Scientist: An arginine near the tail of the target, an archaeal acylphosphatase, marks one edge of the site.

Target: MHQFRILVTGNVQGVSYRRFAKTWADNIGIKGWCRNLDDGRVEIVAEGSKENIDRFGEKLKEGPLLSKVSDVNIKHEPKTSQFSSFVIKGRDI

Starting minibinder: SQERLNQYLEYAKDETEEDLARVLKTARSEIRKARASGDGAMEKKLRILHIAYEAGMRELNKKRAARQQ

Predicted starting complex, target first:
């Protein structure tokens, strides 16, 4: 299992992007969290196999119907936490 | 399709009032654009989403009214 930090740029807030991300994370088996950033981006910390992270990334590039995704930046980082589920920060905790 | 409607209904059920309102505002704007450009396929998809999120807002309002009783 690997940990990644993902930054999503575009028209991605107020379009159910975080709910879309959680739904696909749960379906694929990705754990971690997502949140809206003050600069208009969506930040995701994702834990999963490299294969599952790649599948998740493809869905993130598509986004929900109302979104316009211009960039999905995925960076591998050292695993620092154990996650039990995927949550929308401030909503699911 | 009907699977898409069901998916949007589930999304809307868990959204906050603020997020439902933002999605509905965006959906109305995108419907107007799709109609103006003659993109009927996109307009149909957007209307399904709009129906689901309106139902979500309506359900949220019913819960608030019941709680005030």
């Amino acid at each position: 299992m690997h940990q990644f930090r993902i930054l999503v740029t575009g028209n991605v807030q107020g379009v159910s992007y975080r709910r879309f991300a959680k739904t696909w994370a749960d379906n694929i088996g990705i754990k971690g969290w997502c949140r809206n950033l003050d600069d208009g981006r969506v930040e995701i910390v994702a834990e999963g196999s490299k294969e599952n992270i790649d599948r998740f990334g493809e869905k993130l590039k598509e986004g929900p119907l109302l979104s316009k995704v211009s960039d999905v930046n995925i960076k591998h980082e050292p695993k620092t936490s154990q996650f039990s589920s995927f949550v929308i920060k401030g909503r699911d905790i | 399709s009907q699977e898409r409607l069901n998916q949007y209904l589930e999304y809307a059920k868990d959204e906050t009032e603020e997020d439902l309102a933002r999605v509905l505002k965006t959906a109305r704007s995108e419907i107007r654009k799709a109609r103006a450009s003659g993109d009927g396929a996109m307009e149909k998809k957007l209307r399904i989403l709009h129906i689901a999120y309106e139902a979500g807002m309506r359900e949220l309002n019913k819960k608030r009214a019941a709680r005030q009783q």

What else lines the site?

Colleague: Besides that arginine, R91, the target offers a helix bearing R18, R19, F20 and T23, a loop from Q13 to S16, and another loop carrying L65 and L66. All structures and binding effects here are computed, not measured.

Scientist: Taking the starting binder as the baseline, is E3→Q with T26→K a predicted improvement?

Colleague: No, roughly equal. Position 3, in the first helix, makes no lasting target contact either way. In the second helix, lysine rests against target L66 as threonine does. The baseline stays.

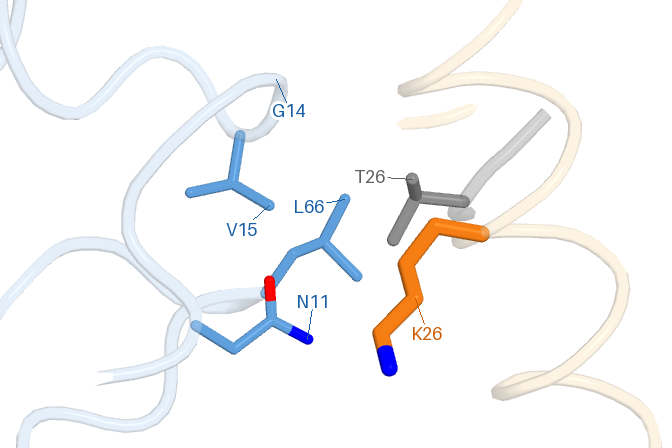
T26→K near target G14, V15 and L66, with the old side chain gray, the new one orange and the target blue. Each close-up shows one of several predicted models, with close polar atoms joined by dashes; the text follows the consensus of the predictions, so the two can differ.

Scientist: Does predicted binding get worse or better with E30→W and K45→Q?

Colleague: Worse. In the second helix, tryptophan keeps the contact with target L66 but cannot replace glutamate's salt bridge to target K68. Q45, in the third helix, moves closer to target L65. The lost charge pair may matter, but the swaps aren't separated.

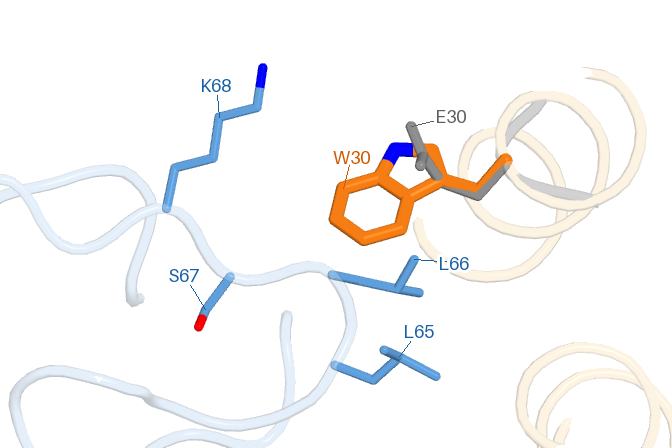
E30→W near target L66 and K68, with the old binder laid onto the new pose.

Scientist: Does modelled binding survive R22→Y and E30→Y intact?

Colleague: No, it weakens sharply, and the binder cannot be placed reliably. These second-helix positions normally meet target G14, L66 and K68. Both tyrosines remove a charge and add a rigid ring, so either could be responsible.

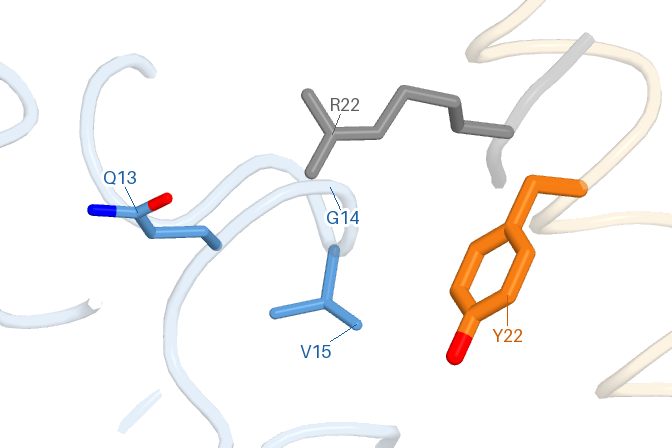
R22→Y beside target Q13, G14 and V15.

Scientist: Are Y11→Q, D19→Q and T26→R predicted to beat the baseline?

Colleague: No, a large step backward, with no dependable pose. Binder Y11, in the first helix, lies against target R19, F20 and T23, while D19, in the second, pairs with target R18 and R91. Glutamines offer neither ring nor charge, a plausible cost, though the arginine by target L66 could contribute.

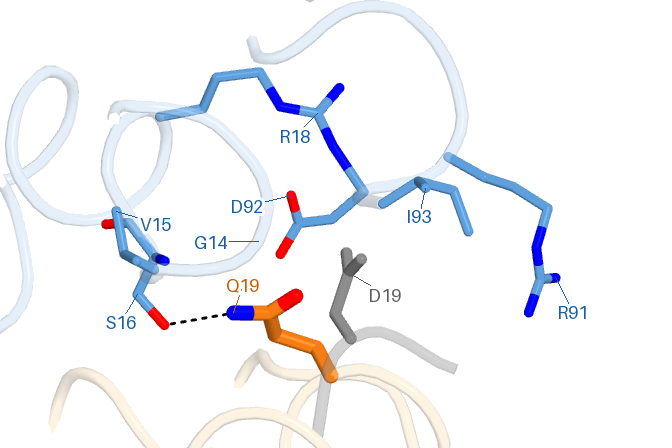
D19→Q near target S16, R18 and R91.

Scientist: Is L46→H alone predicted to be worse or better?

Colleague: Much worse. This third-helix leucine meets target L65, a natural hydrophobic pairing. With histidine the placement becomes uncertain, so the contacts cannot show why.

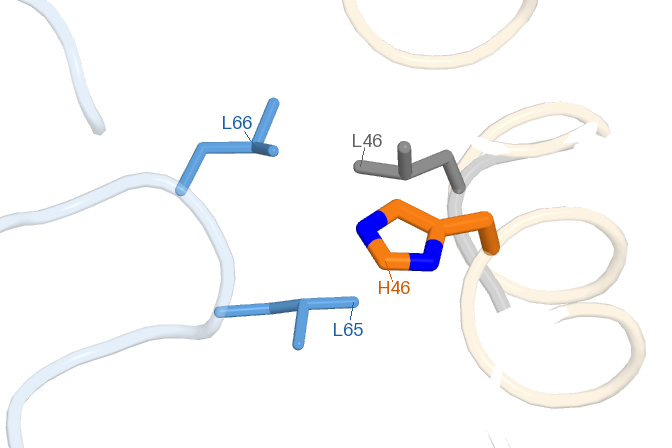
L46→H beside target L65 and L66.

Scientist: Does predicted binding withstand Y8→F, R22→G and L49→E?

Colleague: No, it falls steeply and the pose is unresolved. Binder Y8, in the first helix, only grazes target L65, but L49, in the third, nestles against L65 and L66. A charge there is probably costly, and glycine may loosen the second helix opposite target G14.

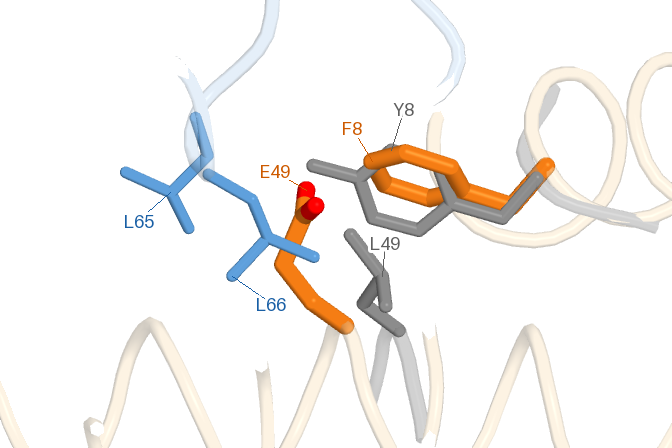
L49→E and Y8→F near target L65 and L66.

Scientist: Do E15→I and R22→Y improve the prediction?

Colleague: No, a step backward. Binder E15, in the loop between the first and second helices, hydrogen-bonds to target S16 and pairs with R91. Isoleucine can do neither and merely brushes target S16 and R19. Tyrosine keeps the contact with target G14, though it may share the blame.

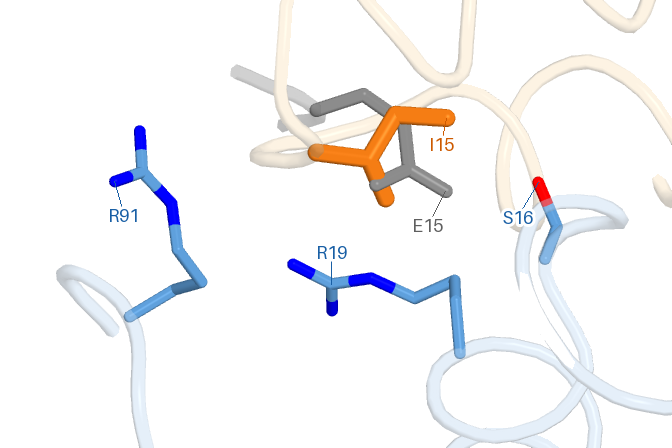
E15→I near target S16, R19 and R91.

Scientist: Which way does predicted binding go with R22→W alone?

Colleague: Down. The ring meets target V15 instead of G14. Despite new contacts with target S16 and G14, binder D19 loses target R18, and binder D14 and T16 lose R91. The bulk seems to shift the binder off those arginines.

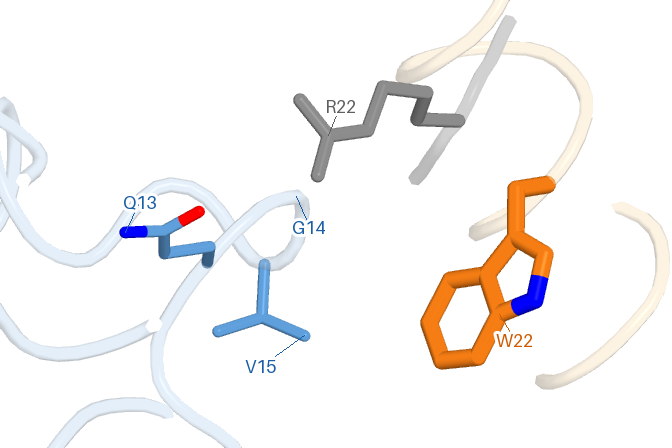
R22→W beside target Q13, G14 and V15.

Scientist: Does modelled binding survive D14→P, E15→D and L49→G?

Colleague: No, it weakens greatly, leaving no trustworthy pose. Binder D14 ends the first helix with backbone hydrogen bonds to target R19 and R91, which proline could distort. Aspartate shortens the reach toward target S16 and R91, and glycine strips the side chain facing L65 and L66.

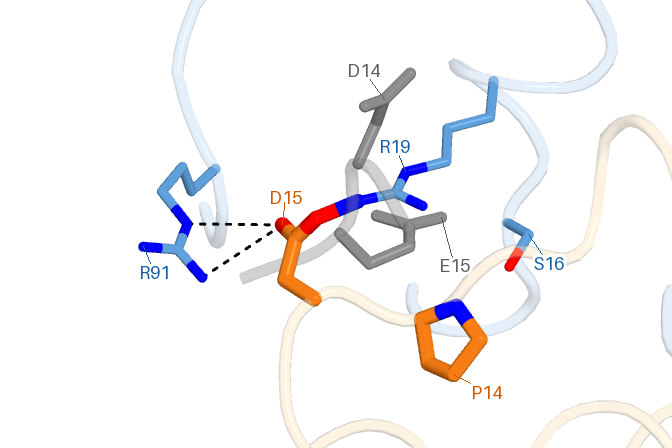
E15→D and D14→P near target S16, R19 and R91.

Scientist: Are E30→H and L49→Y a predicted gain?

Colleague: No, a large loss, and the binder's position is unclear. Histidine gives up the acid paired with target K68, while tyrosine may crowd L65 and L66.

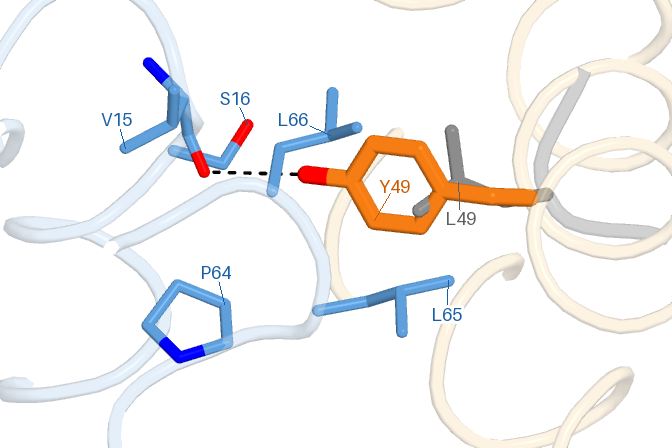
L49→Y near target P64, L65 and L66.

Scientist: Is L49→F by itself worse or better in the prediction?

Colleague: Worse. Phenylalanine still touches target L65 and L66, but binder M42 loses L65 and binder D14 loses its bond to R91. Being hydrophobic is apparently not enough here; shape seems to count too.

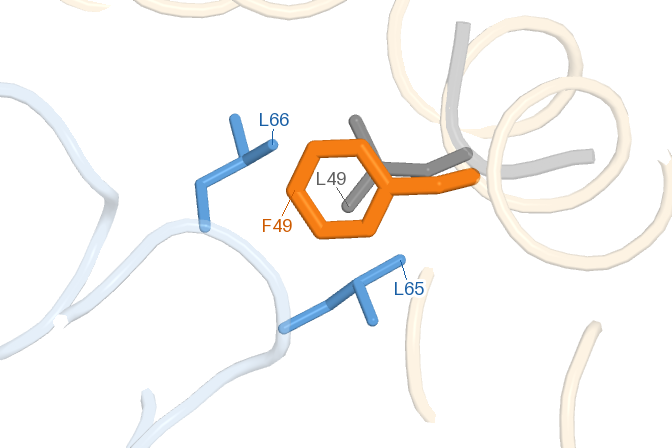
L49→F beside target L65 and L66.

Scientist: Does predicted binding come through D14→V intact?

Colleague: Yes, about unchanged. Valine leans on target R19 in place of the backbone bonds. Binder E15 switches from target R91 to R19, and binder E18 picks up R91, which may compensate. The baseline is still the starting design.

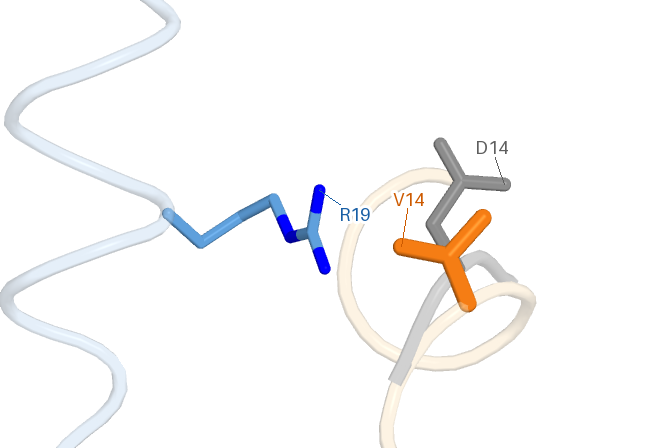
D14→V beside target R19.

Scientist: Is Y11→W with L46→H predicted to improve on it?

Colleague: Yes, an improvement, and the new baseline. Tryptophan covers target R19 and F20, extends to S16, and hydrogen-bonds to T23. Histidine holds the contact with target L65, although binder M42 and L49 lose theirs. Since L46→H alone fares so badly, the broader ring probably provides the anchor that lets histidine fit.

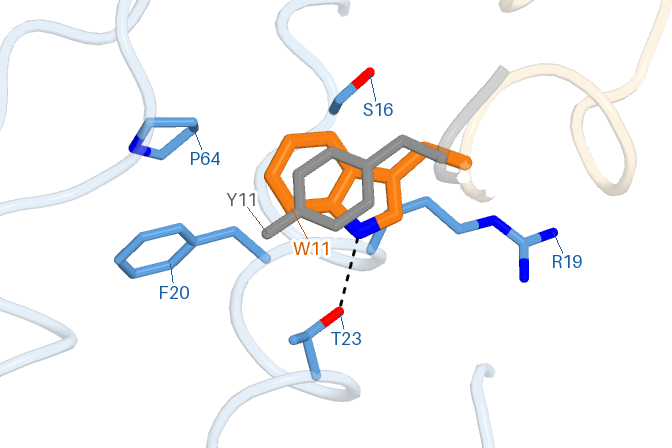
Y11→W against target S16, R19, F20 and T23.

Scientist: Do R22→K, V23→T and H46→L make the prediction worse or better?

Colleague: Most likely neither. Lysine only skims target G14. In the second helix, threonine trades valine's contact with target V15 for a hydrogen bond to S16. Leucine meets target L65, and binder M42 returns there. Gains and losses may cancel, and none of these swaps is kept.

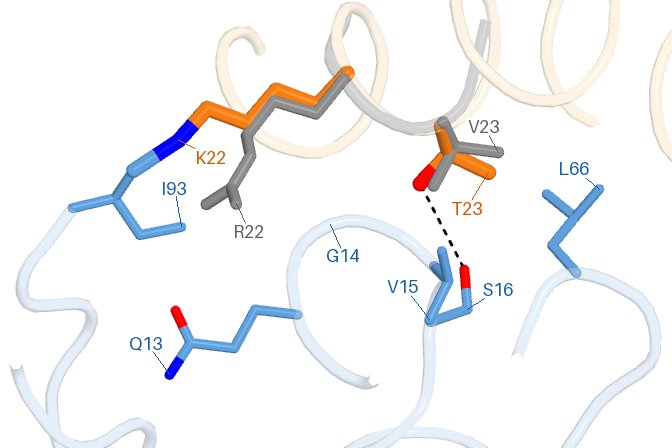
V23→T and R22→K near target G14, V15 and S16.

Scientist: Does modelled binding survive T26→K on this baseline?

Colleague: Yes, and it improves, so K26 is kept. Threonine touches only target L66. Lysine lays its carbon chain along V15 and L66, and its amine hydrogen-bonds to the backbone of target Q13. That bond is absent in the earlier, neutral variant with E3→Q, so the benefit seems to depend on context.

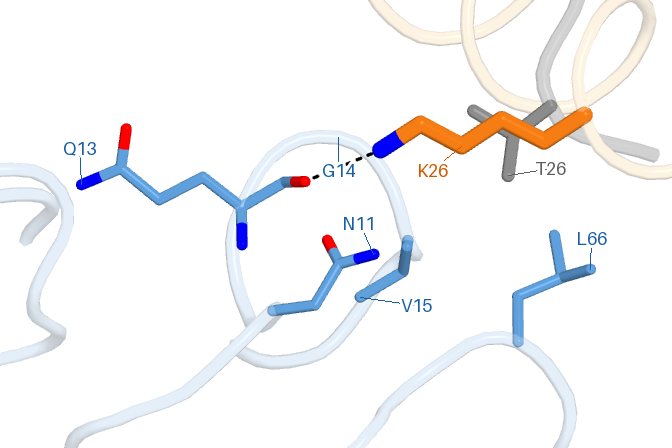
T26→K near target Q13, V15 and L66.

Scientist: Are R22→E and A27→H a predicted step forward?

Colleague: No, a long step back, without a credible pose. Glutamate reverses the charge facing target G14. Histidine replaces a small second-helix alanine that just grazes target L66, where room may be short.

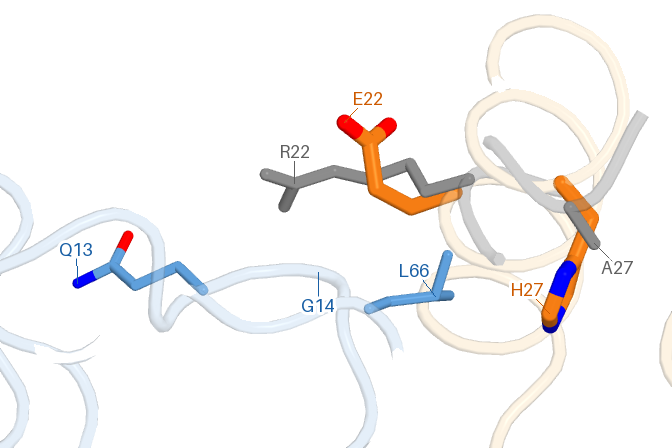
R22→E and A27→H near target Q13, G14 and L66.

Scientist: Is predicted binding worse or better with D14→V, R22→A and K62→R?

Colleague: Better, and all are kept. Valine rests on target R19, giving up aspartate's backbone bond and salt bridge there. Alanine still meets target G14, and position 62, in the third helix, stays clear of the target. Binder H46 gains target L66, while binder E15 loses R91. These contacts don't clearly explain the gain, and no single swap can take the credit.

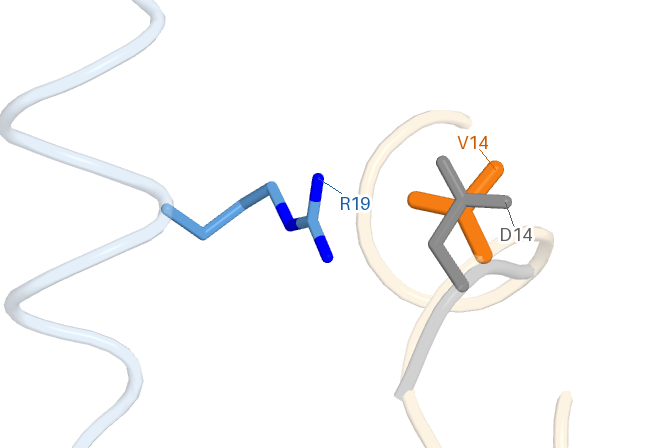
D14→V beside target R19.

Scientist: Which design comes out best overall?

Colleague: That last one, carrying Y11→W, D14→V, R22→A, T26→K, L46→H and K62→R. It is predicted to bind far better than the start, with a confidently modelled interface.

Final binder: SQERLNQYLEWAKVETEEDLAAVLKKARSEIRKARASGDGAMEKKHRILHIAYEAGMRELNRKRAARQQ

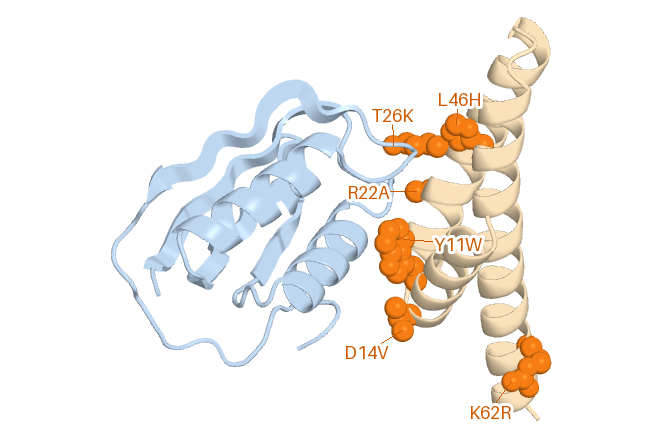
The whole final complex, with the target pale blue, the binder pale orange and the changed side chains as orange spheres.

Scientist: So what does this target want from a binder?

Colleague: The predictions favor tryptophan at binder position 11, spread over target R19 and F20 and bonded to T23, and lysine at 26, reaching the Q13 backbone. They favor keeping acids at 15 and 19 for the target's arginines, and glutamate at 30, though those positions change only alongside others. Binder Y53, never varied, retains its hydrogen bond to target S16.

Around target L65 and L66, leucine suits binder position 49, while 46 takes leucine or, alongside W11, histidine. Positions 14 and 22 accept valine and alanine. Avoid rings at 22 and 49, and be wary of charge or glycine at 49, which appear only in variants with much weaker predicted binding.